Mutating a nanobody against a DNA base-flipping protein

The starting design was a 121-residue nanobody that sat across the N-terminal helix of a DNA base-flipping protein, using all three CDRs and part of its framework.

Target sequence: MDQFLVQIFAVIHQIPKGKVSTYGEIAKMAGYPGYARHVGKALGNLPEGSKLPWFRVINSQGKISLKGRDLDRQKQKLEAEGIEVSEIGKIALRKYKWQP

Starting nanobody: QWQLVESGGGLVQAGGSLRLSCTASGFTSSNVHRGWYRQTAGNEREWVALILSNGNTTYADSVKGRFTISRDNAKNTVYLQMNSLKPEDTAVYYCTADVFNFELLDVSRYWGQGTPVTVSS

Co-folded model of the target and the binder:
Amino acid sequence: MDQFLVQIFAVIHQIPKGKVSTYGEIAKMAGYPGYARHVGKALGNLPEGSKLPWFRVINSQGKISLKGRDLDRQKQKLEAEGIEVSEIGKIALRKYKWQP
Amino acid sequence: QWQLVESGGGLVQAGGSLRLSCTASGFTSSNVHRGWYRQTAGNEREWVALILSNGNTTYADSVKGRFTISRDNAKNTVYLQMNSLKPEDTAVYYCTADVFNFELLDVSRYWGQGTPVTVSS
């Protein structure tokens, strides 16, 4: 688990402002293909006030997975970076996906 | 404190090769990721390559197939092998060390001073 966190958070830290990535792509780049759910769990355990750009990570369908107030918070952070987010939390991956 | 020193920059003709090195001092850590950025005048620093502590590498599209990042942990050194250089690769190249903090679940990035690379036509 510790090595998993070391690698995935490094990849998440690398996501540029104004771009997004997906849980599965983060896992793949970190050397853990197929571990999308584990990335989601790790992000859910981040302490409040984390400086990691957790909000730049969305699901493979281009949607914010969080609900309610957490969806609104992630949406606001993405919009502050110039990323268009629909009312239901949809982002155009073709336009905003980070493709290293 | 981490100190990062780049070397190996210089003037090279288009199509040529250079190898950059970056040695870290101050600390050593097994959970350190290394990377390279570059900067042209009037622009923000541009990411070039990353090598994770587990050895996985990623590259910017503009350098894939031409540049290779590698590391020698015994020397605390990261390398950037730059082949098939183009004039657009002209920039100041900076190395990075990304250090993971297990208690905070956070990443701190440290920067070198930069080494200039000029690719002439």

With each chain numbered sequentially, CDR1 lay against target Q3, V6, Q7 and A10, while CDR2 reached from Q7 to M29 and A30. CDR3 gathered hydrophobic side chains around target F9, and the framework met target Q14, W98 and P100. Nothing here was measured; every structure and outcome is a prediction.

1. The first step combined S53Y, N56F and D106L. S53 had hydrogen-bonded to target Q7, while N56 grazed target K28–G31 and D106 target K51 and L52. For predicted binding, the combination was very harmful. No reliable pose emerged, perhaps because tyrosine was too bulky for the serine's polar niche.

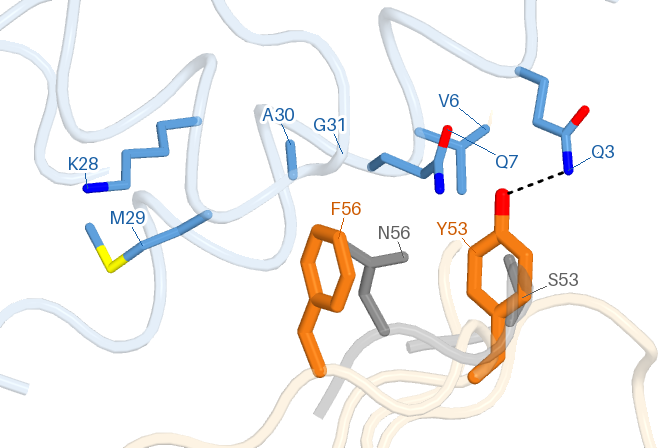
S53Y and N56F near target Q7 and K28–G31, with old side chains gray, new ones orange and target residues blue. Only one of the repeated predictions is pictured each time, with dashes for its possible hydrogen bonds; the discussion ignores those that don't recur across predictions.

2. D98Y, L105G and R109I all fell in CDR3. D98 had skimmed target H13 and Q14, R109 had hydrogen-bonded to both, and L105 had rested on target F9, L46 and P47. The computed effect on binding was strongly negative. The variant could not be placed with confidence, plausibly because isoleucine lacks arginine's hydrogen-bond donors and glycine offers nothing to pack.

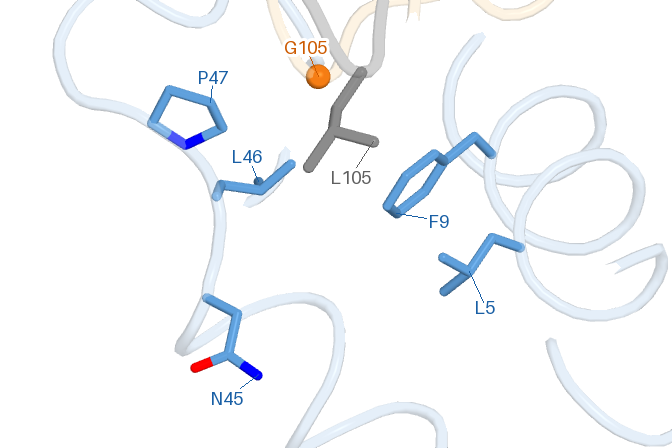
L105G beside target F9, L46 and P47.

3. Next came V32I, N54S and N56F. V32 had no lasting contact and N56 only glancing ones, but N54 had hydrogen-bonded to target Q7 and the A30 backbone. In the prediction, this looked like a much worse binder than the running best. Its pose was uncertain, leaving no contacts to explain the loss.

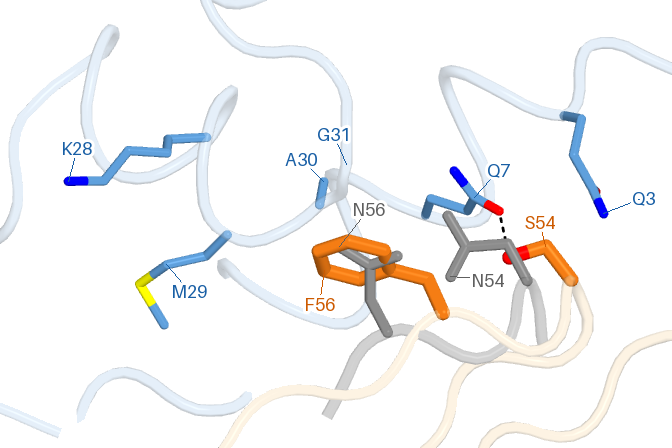
N56F and N54S near target Q7 and K28–G31.

4. D98Q, F102E and V107F replaced residues that had, respectively, skimmed target H13 and Q14, covered D2 and V6, and nestled against F9, H13 and L52. The variant was expected to fall far short of the running best in binding. Q98 hydrogen-bonded to target H13 and Q14, E102 met target M1, and F107 spread toward target V6 and A10, leaving target L52. The larger ring may have shifted the interface, since binder F100 also lost target L5.

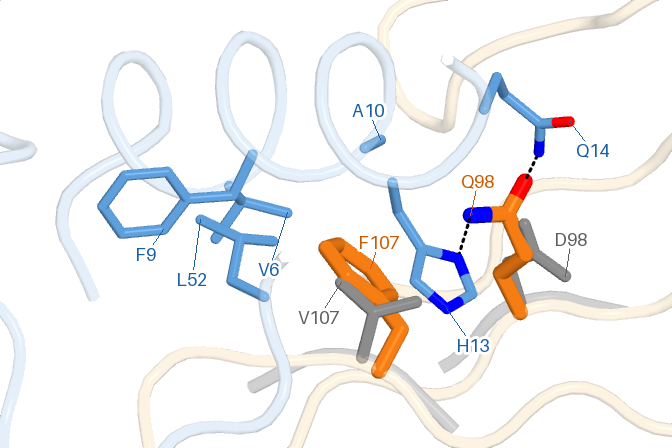
V107F and D98Q against target F9, A10, H13 and Q14.

5. N54S, N101T and L104I changed the asparagine bridging target Q7 and A30, another with no regular partner, and a leucine brushing target P47. The set was harmful to modelled binding. S54 held target Q7 but lost the A30 bond, and the other two positions gained nothing. That bond may have mattered with these particular CDR2 neighbors.

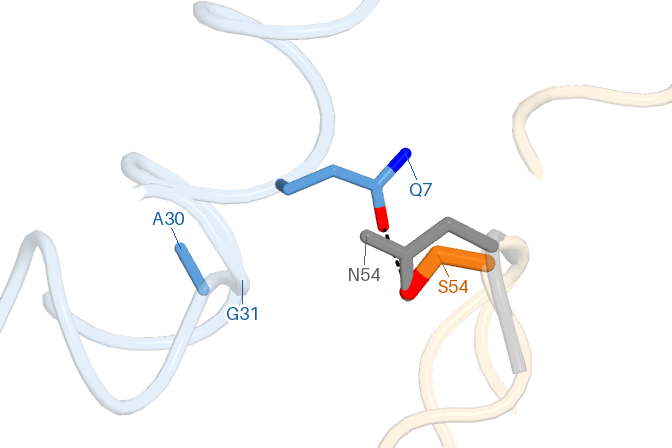
N54S beside target Q7, A30 and G31.

6. N31F came with L50Q and L52M. N31 had hydrogen-bonded to target Q3 and leaned on V6, L50 had grazed target Q14, and binder L52 had covered target V11 and A30. The predicted effect on binding was sharply negative. Q50 packed against target Q14 and M52 kept target V11, but F31 found no partner. Binder H33 moved from target V6 and Q7 to Q14, suggesting that CDR1 had slipped along the helix.

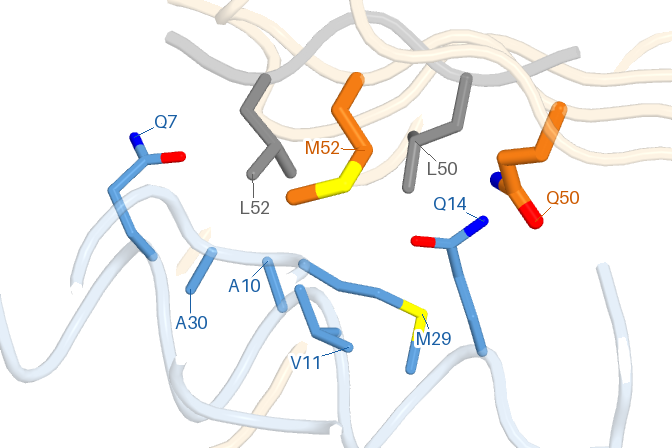
Binder L52M and L50Q near target V11, Q14 and A30.

7. This step introduced H33V, N56R and F100S. H33 had hydrogen-bonded to the target V6 backbone, N56 had skirted target K28–G31, and F100 had covered target L5, V6 and F9. As modelled, the variant looked like a far poorer binder than the running best. It had no convincing pose, possibly because two rings that gripped the helix were gone.

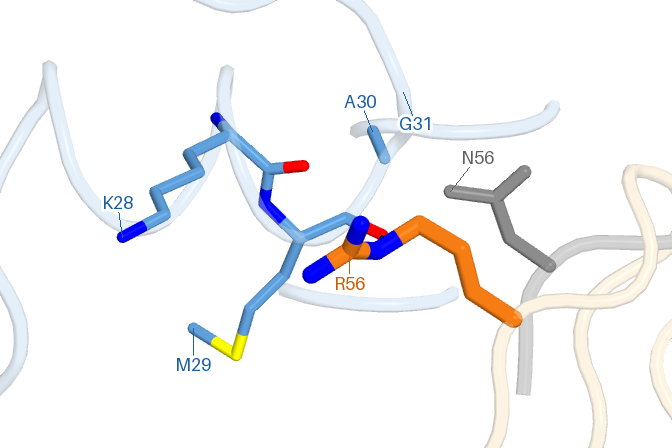
N56R alongside target K28–G31.

8. N56R was then joined by F102E and E103A. N56 had only skirted target K28–G31, F102 had lain on target D2 and V6, and E103 had no persistent contact. The variant was expected to surpass the running best in binding, and it replaced the starting design. R56 hydrogen-bonded to the backbone of target K28 and M29 and packed against G31. E102 touched target M1 and bonded to the D2 backbone, despite that residue's like charge. Arginine's long reach to backbone carbonyls is an attractive explanation, though no mutation was isolated.

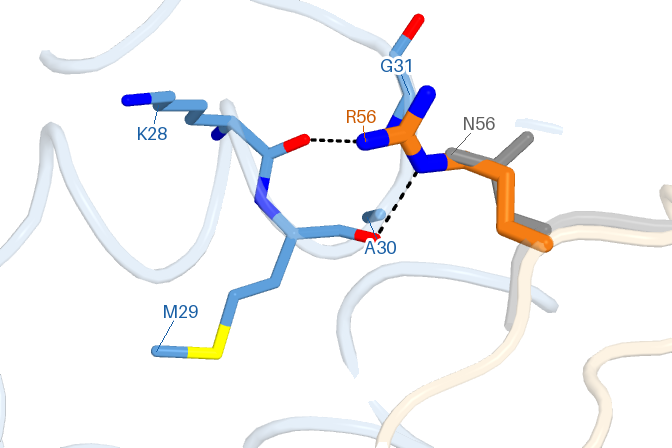
N56R with target K28, M29, A30 and G31.

9. On that background, T57A, N101T and A103R altered three residues with no stable hold on the target. For computed binding, they were very damaging. None of the replacements made steady contact, and binder N31 merely added target M1, so the contacts do not explain the drop.

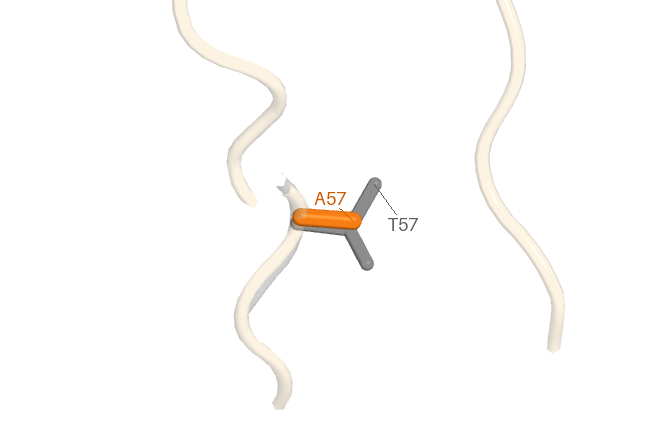
T57A, with no target residue near enough to draw.

10. N54S, T58F and L104I followed. N54 had lain against target Q7 and bonded to the A30 backbone, while T58 grazed target P100 and L104 target P47. The predicted effect on binding was positive, and all three were carried forward. F58 settled on target M29 and binder D98 gained a hydrogen bond to target H13, although S54 now only brushed Q7. Aromatic rings pair well with methionine, and the other two mutations had appeared in the losing step 5, so F58 is the likeliest contributor, though the backgrounds differed.

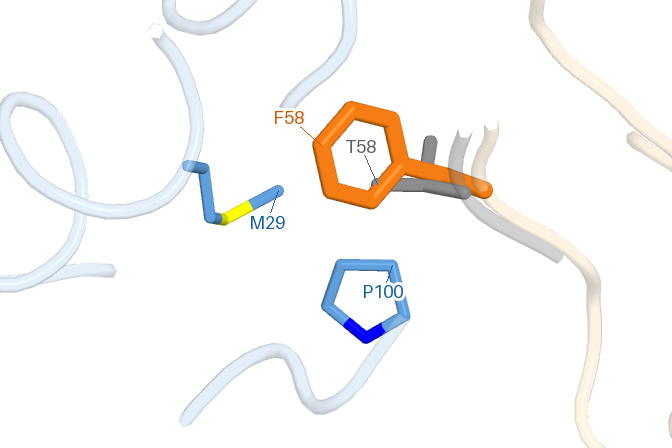
T58F near target M29 and P100.

11. The reversion S54N came with E102Y and V107I. S54 had brushed target Q7, E102 had engaged target M1 and D2, and V107 had sat against target F9, H13 and L52. In the prediction, this looked like neither a better nor a worse binder than the running best, which was retained. N54 regained target A30, Y102 covered target D2 and V6, and I107 traded target L52 for A10. Binder D98 lost its bond to H13, so gains and losses may have cancelled.

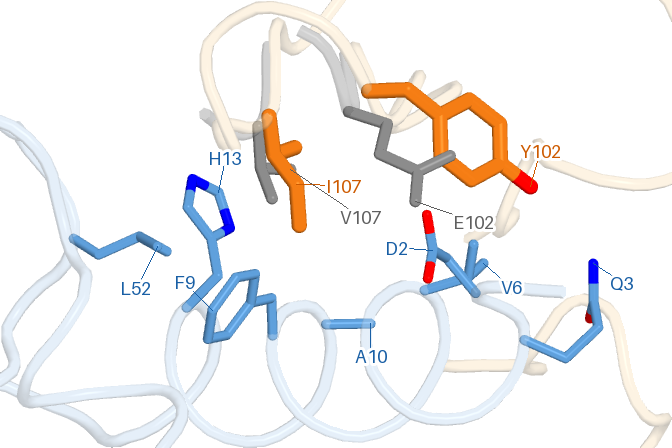
V107I and E102Y near target D2, V6, F9, A10 and H13.

12. H33L, F58L and D106Q removed the histidine bonded to the target V6 backbone, the ring on target M29, and an aspartate skimming target K51 and L52. Binding was expected to fall well below that of the running best. Both leucines still packed against the target, and Q106 stayed peripheral. Leucine cannot supply histidine's hydrogen bond or phenylalanine's broad face, and either loss could have contributed.

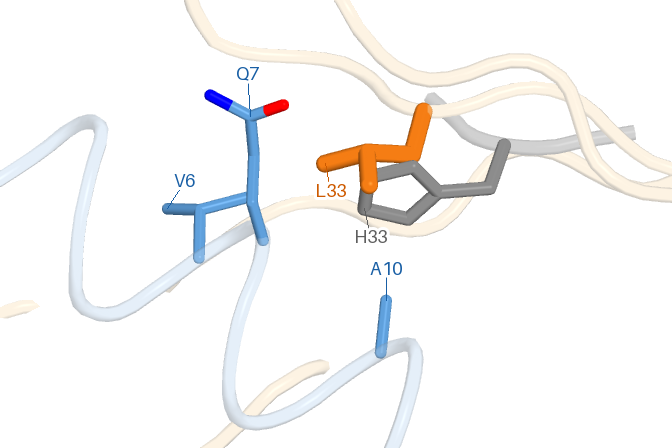
H33L against target V6, Q7 and A10.

13. F58N, E102L and V107I changed the residues facing target M29, the target's N-terminus, and its F9, H13 and L52 patch. They were severely harmful to predicted binding. N58 stayed on target M29 and bonded to its backbone, L102 touched target D2, and I107 added target A10. Losing the ring at 58 or the hydrogen bond at 102 may have outweighed those additions.

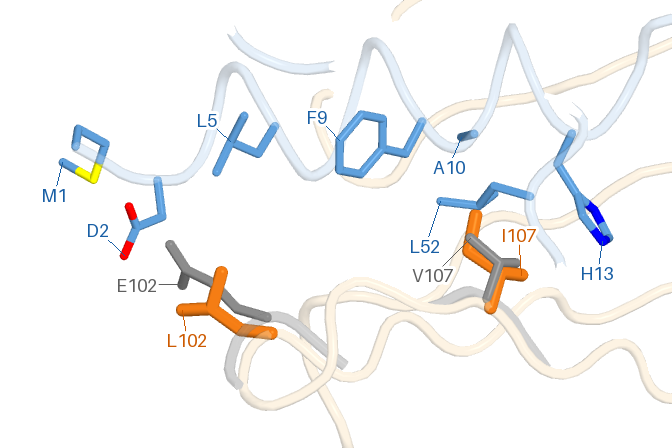
V107I and E102L near target D2, F9, A10 and H13.

14. R56D was combined with D106S and V107H. R56 had bonded to the target K28 and M29 backbone, D106 had grazed target K51 and L52, and V107 had occupied the patch beside target F9. The modelled effect on binding was heavily negative, and no dependable pose was found. Aspartate cannot donate hydrogen bonds to carbonyls, and histidine may have been too large or polar for the valine's site.

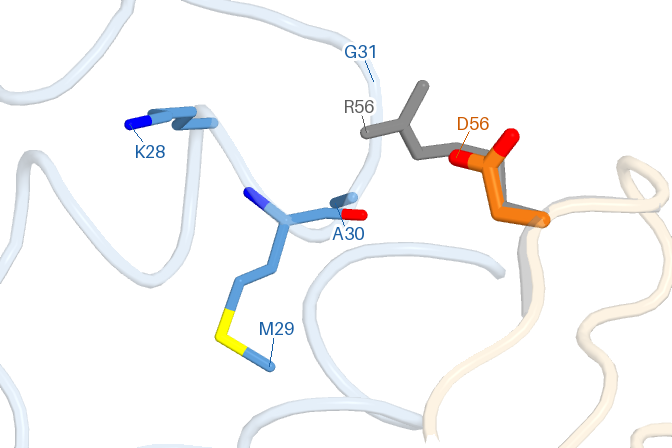
R56D, overlaid on the earlier design's pose, beside target K28–G31.

15. L52I, F58Y and Y59M all lay in CDR2. Binder L52 had loosely bordered target Q7, A10, V11, M29 and A30, F58 had covered target M29, and Y59 had grazed target P100. As computed, the variant looked like a much weaker binder than the running best. I52 packed against target Q7 and A10, and Y58 added a bond to the target M29 backbone. Binder V107 lost target F9, however, so CDR2 may have tightened at CDR3's expense.

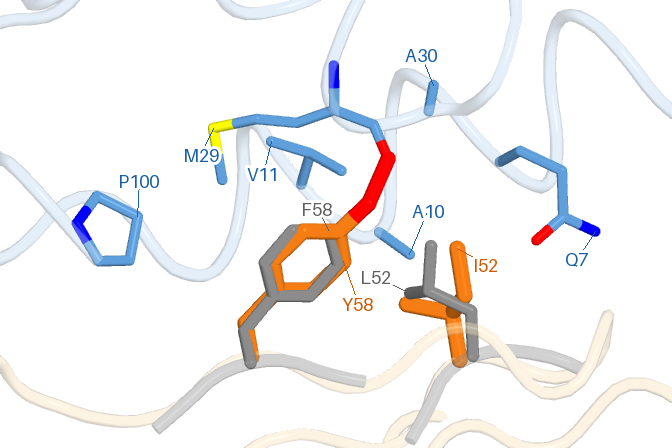
Binder L52I and F58Y near target Q7, A10 and M29.

16. F100L, L105N and R109P replaced the ring on target M1, L5, V6 and F9, the leucine on target L46 and P47, and the arginine bonded to target H13 and Q14. The variant was expected to trail the running best in binding by a wide margin. It could not be positioned reliably, probably because CDR3 gave up both hydrophobic surface and hydrogen bonds.

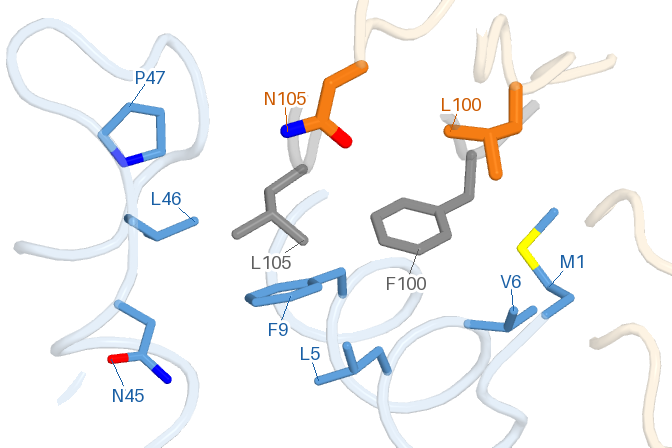
L105N and F100L, overlaid on the earlier design's pose, near target L5, F9, L46 and P47.

The best design overall came from step 10. It carried N54S, N56R, T58F, F102E, E103A and L104I, had a confidently modelled interface, and was predicted to bind far better than the start.

Final nanobody: QWQLVESGGGLVQAGGSLRLSCTASGFTSSNVHRGWYRQTAGNEREWVALILSSGRTFYADSVKGRFTISRDNAKNTVYLQMNSLKPEDTAVYYCTADVFNEAILDVSRYWGQGTPVTVSS

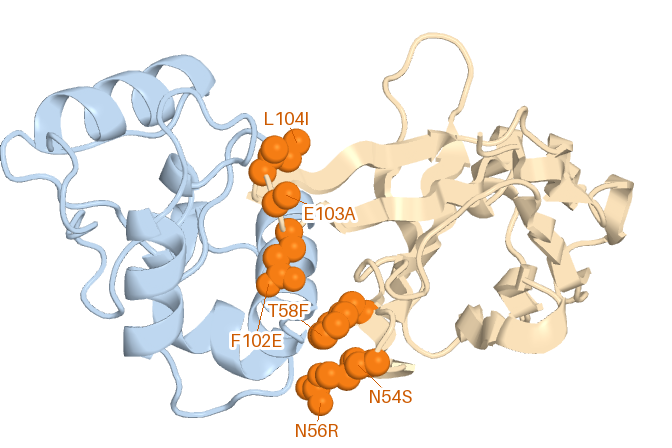
The final complex, with the target pale blue, the binder pale orange and side chains that differ from the start as orange spheres.

For this target, the predictions favor hydrophobic CDR3 side chains: F100 on target L5, V6 and F9, L105 on target L46 and P47, and a compact aliphatic residue at 107 beside target F9 and H13. They also favor hydrogen bonds along the helix, from binder N31, H33 and S53 to target Q3, the V6 backbone and Q7, and from binder Y37, D98 and R109 to the target H13 and Q14 pair. Framework W47 and K64 held the target's C-terminus but were never varied.

Around target M29, the favored design offered a long hydrogen-bond donor at binder 56 and a phenyl ring at 58, while binder 54 and 102 appeared more adaptable. The predictions argue against stripping CDR3's hydrophobic anchors, putting rings at 107 or an acid at 56, and replacing the helix's polar partners with nonpolar residues. Because mutations always came in threes, each single-position preference remains an inference.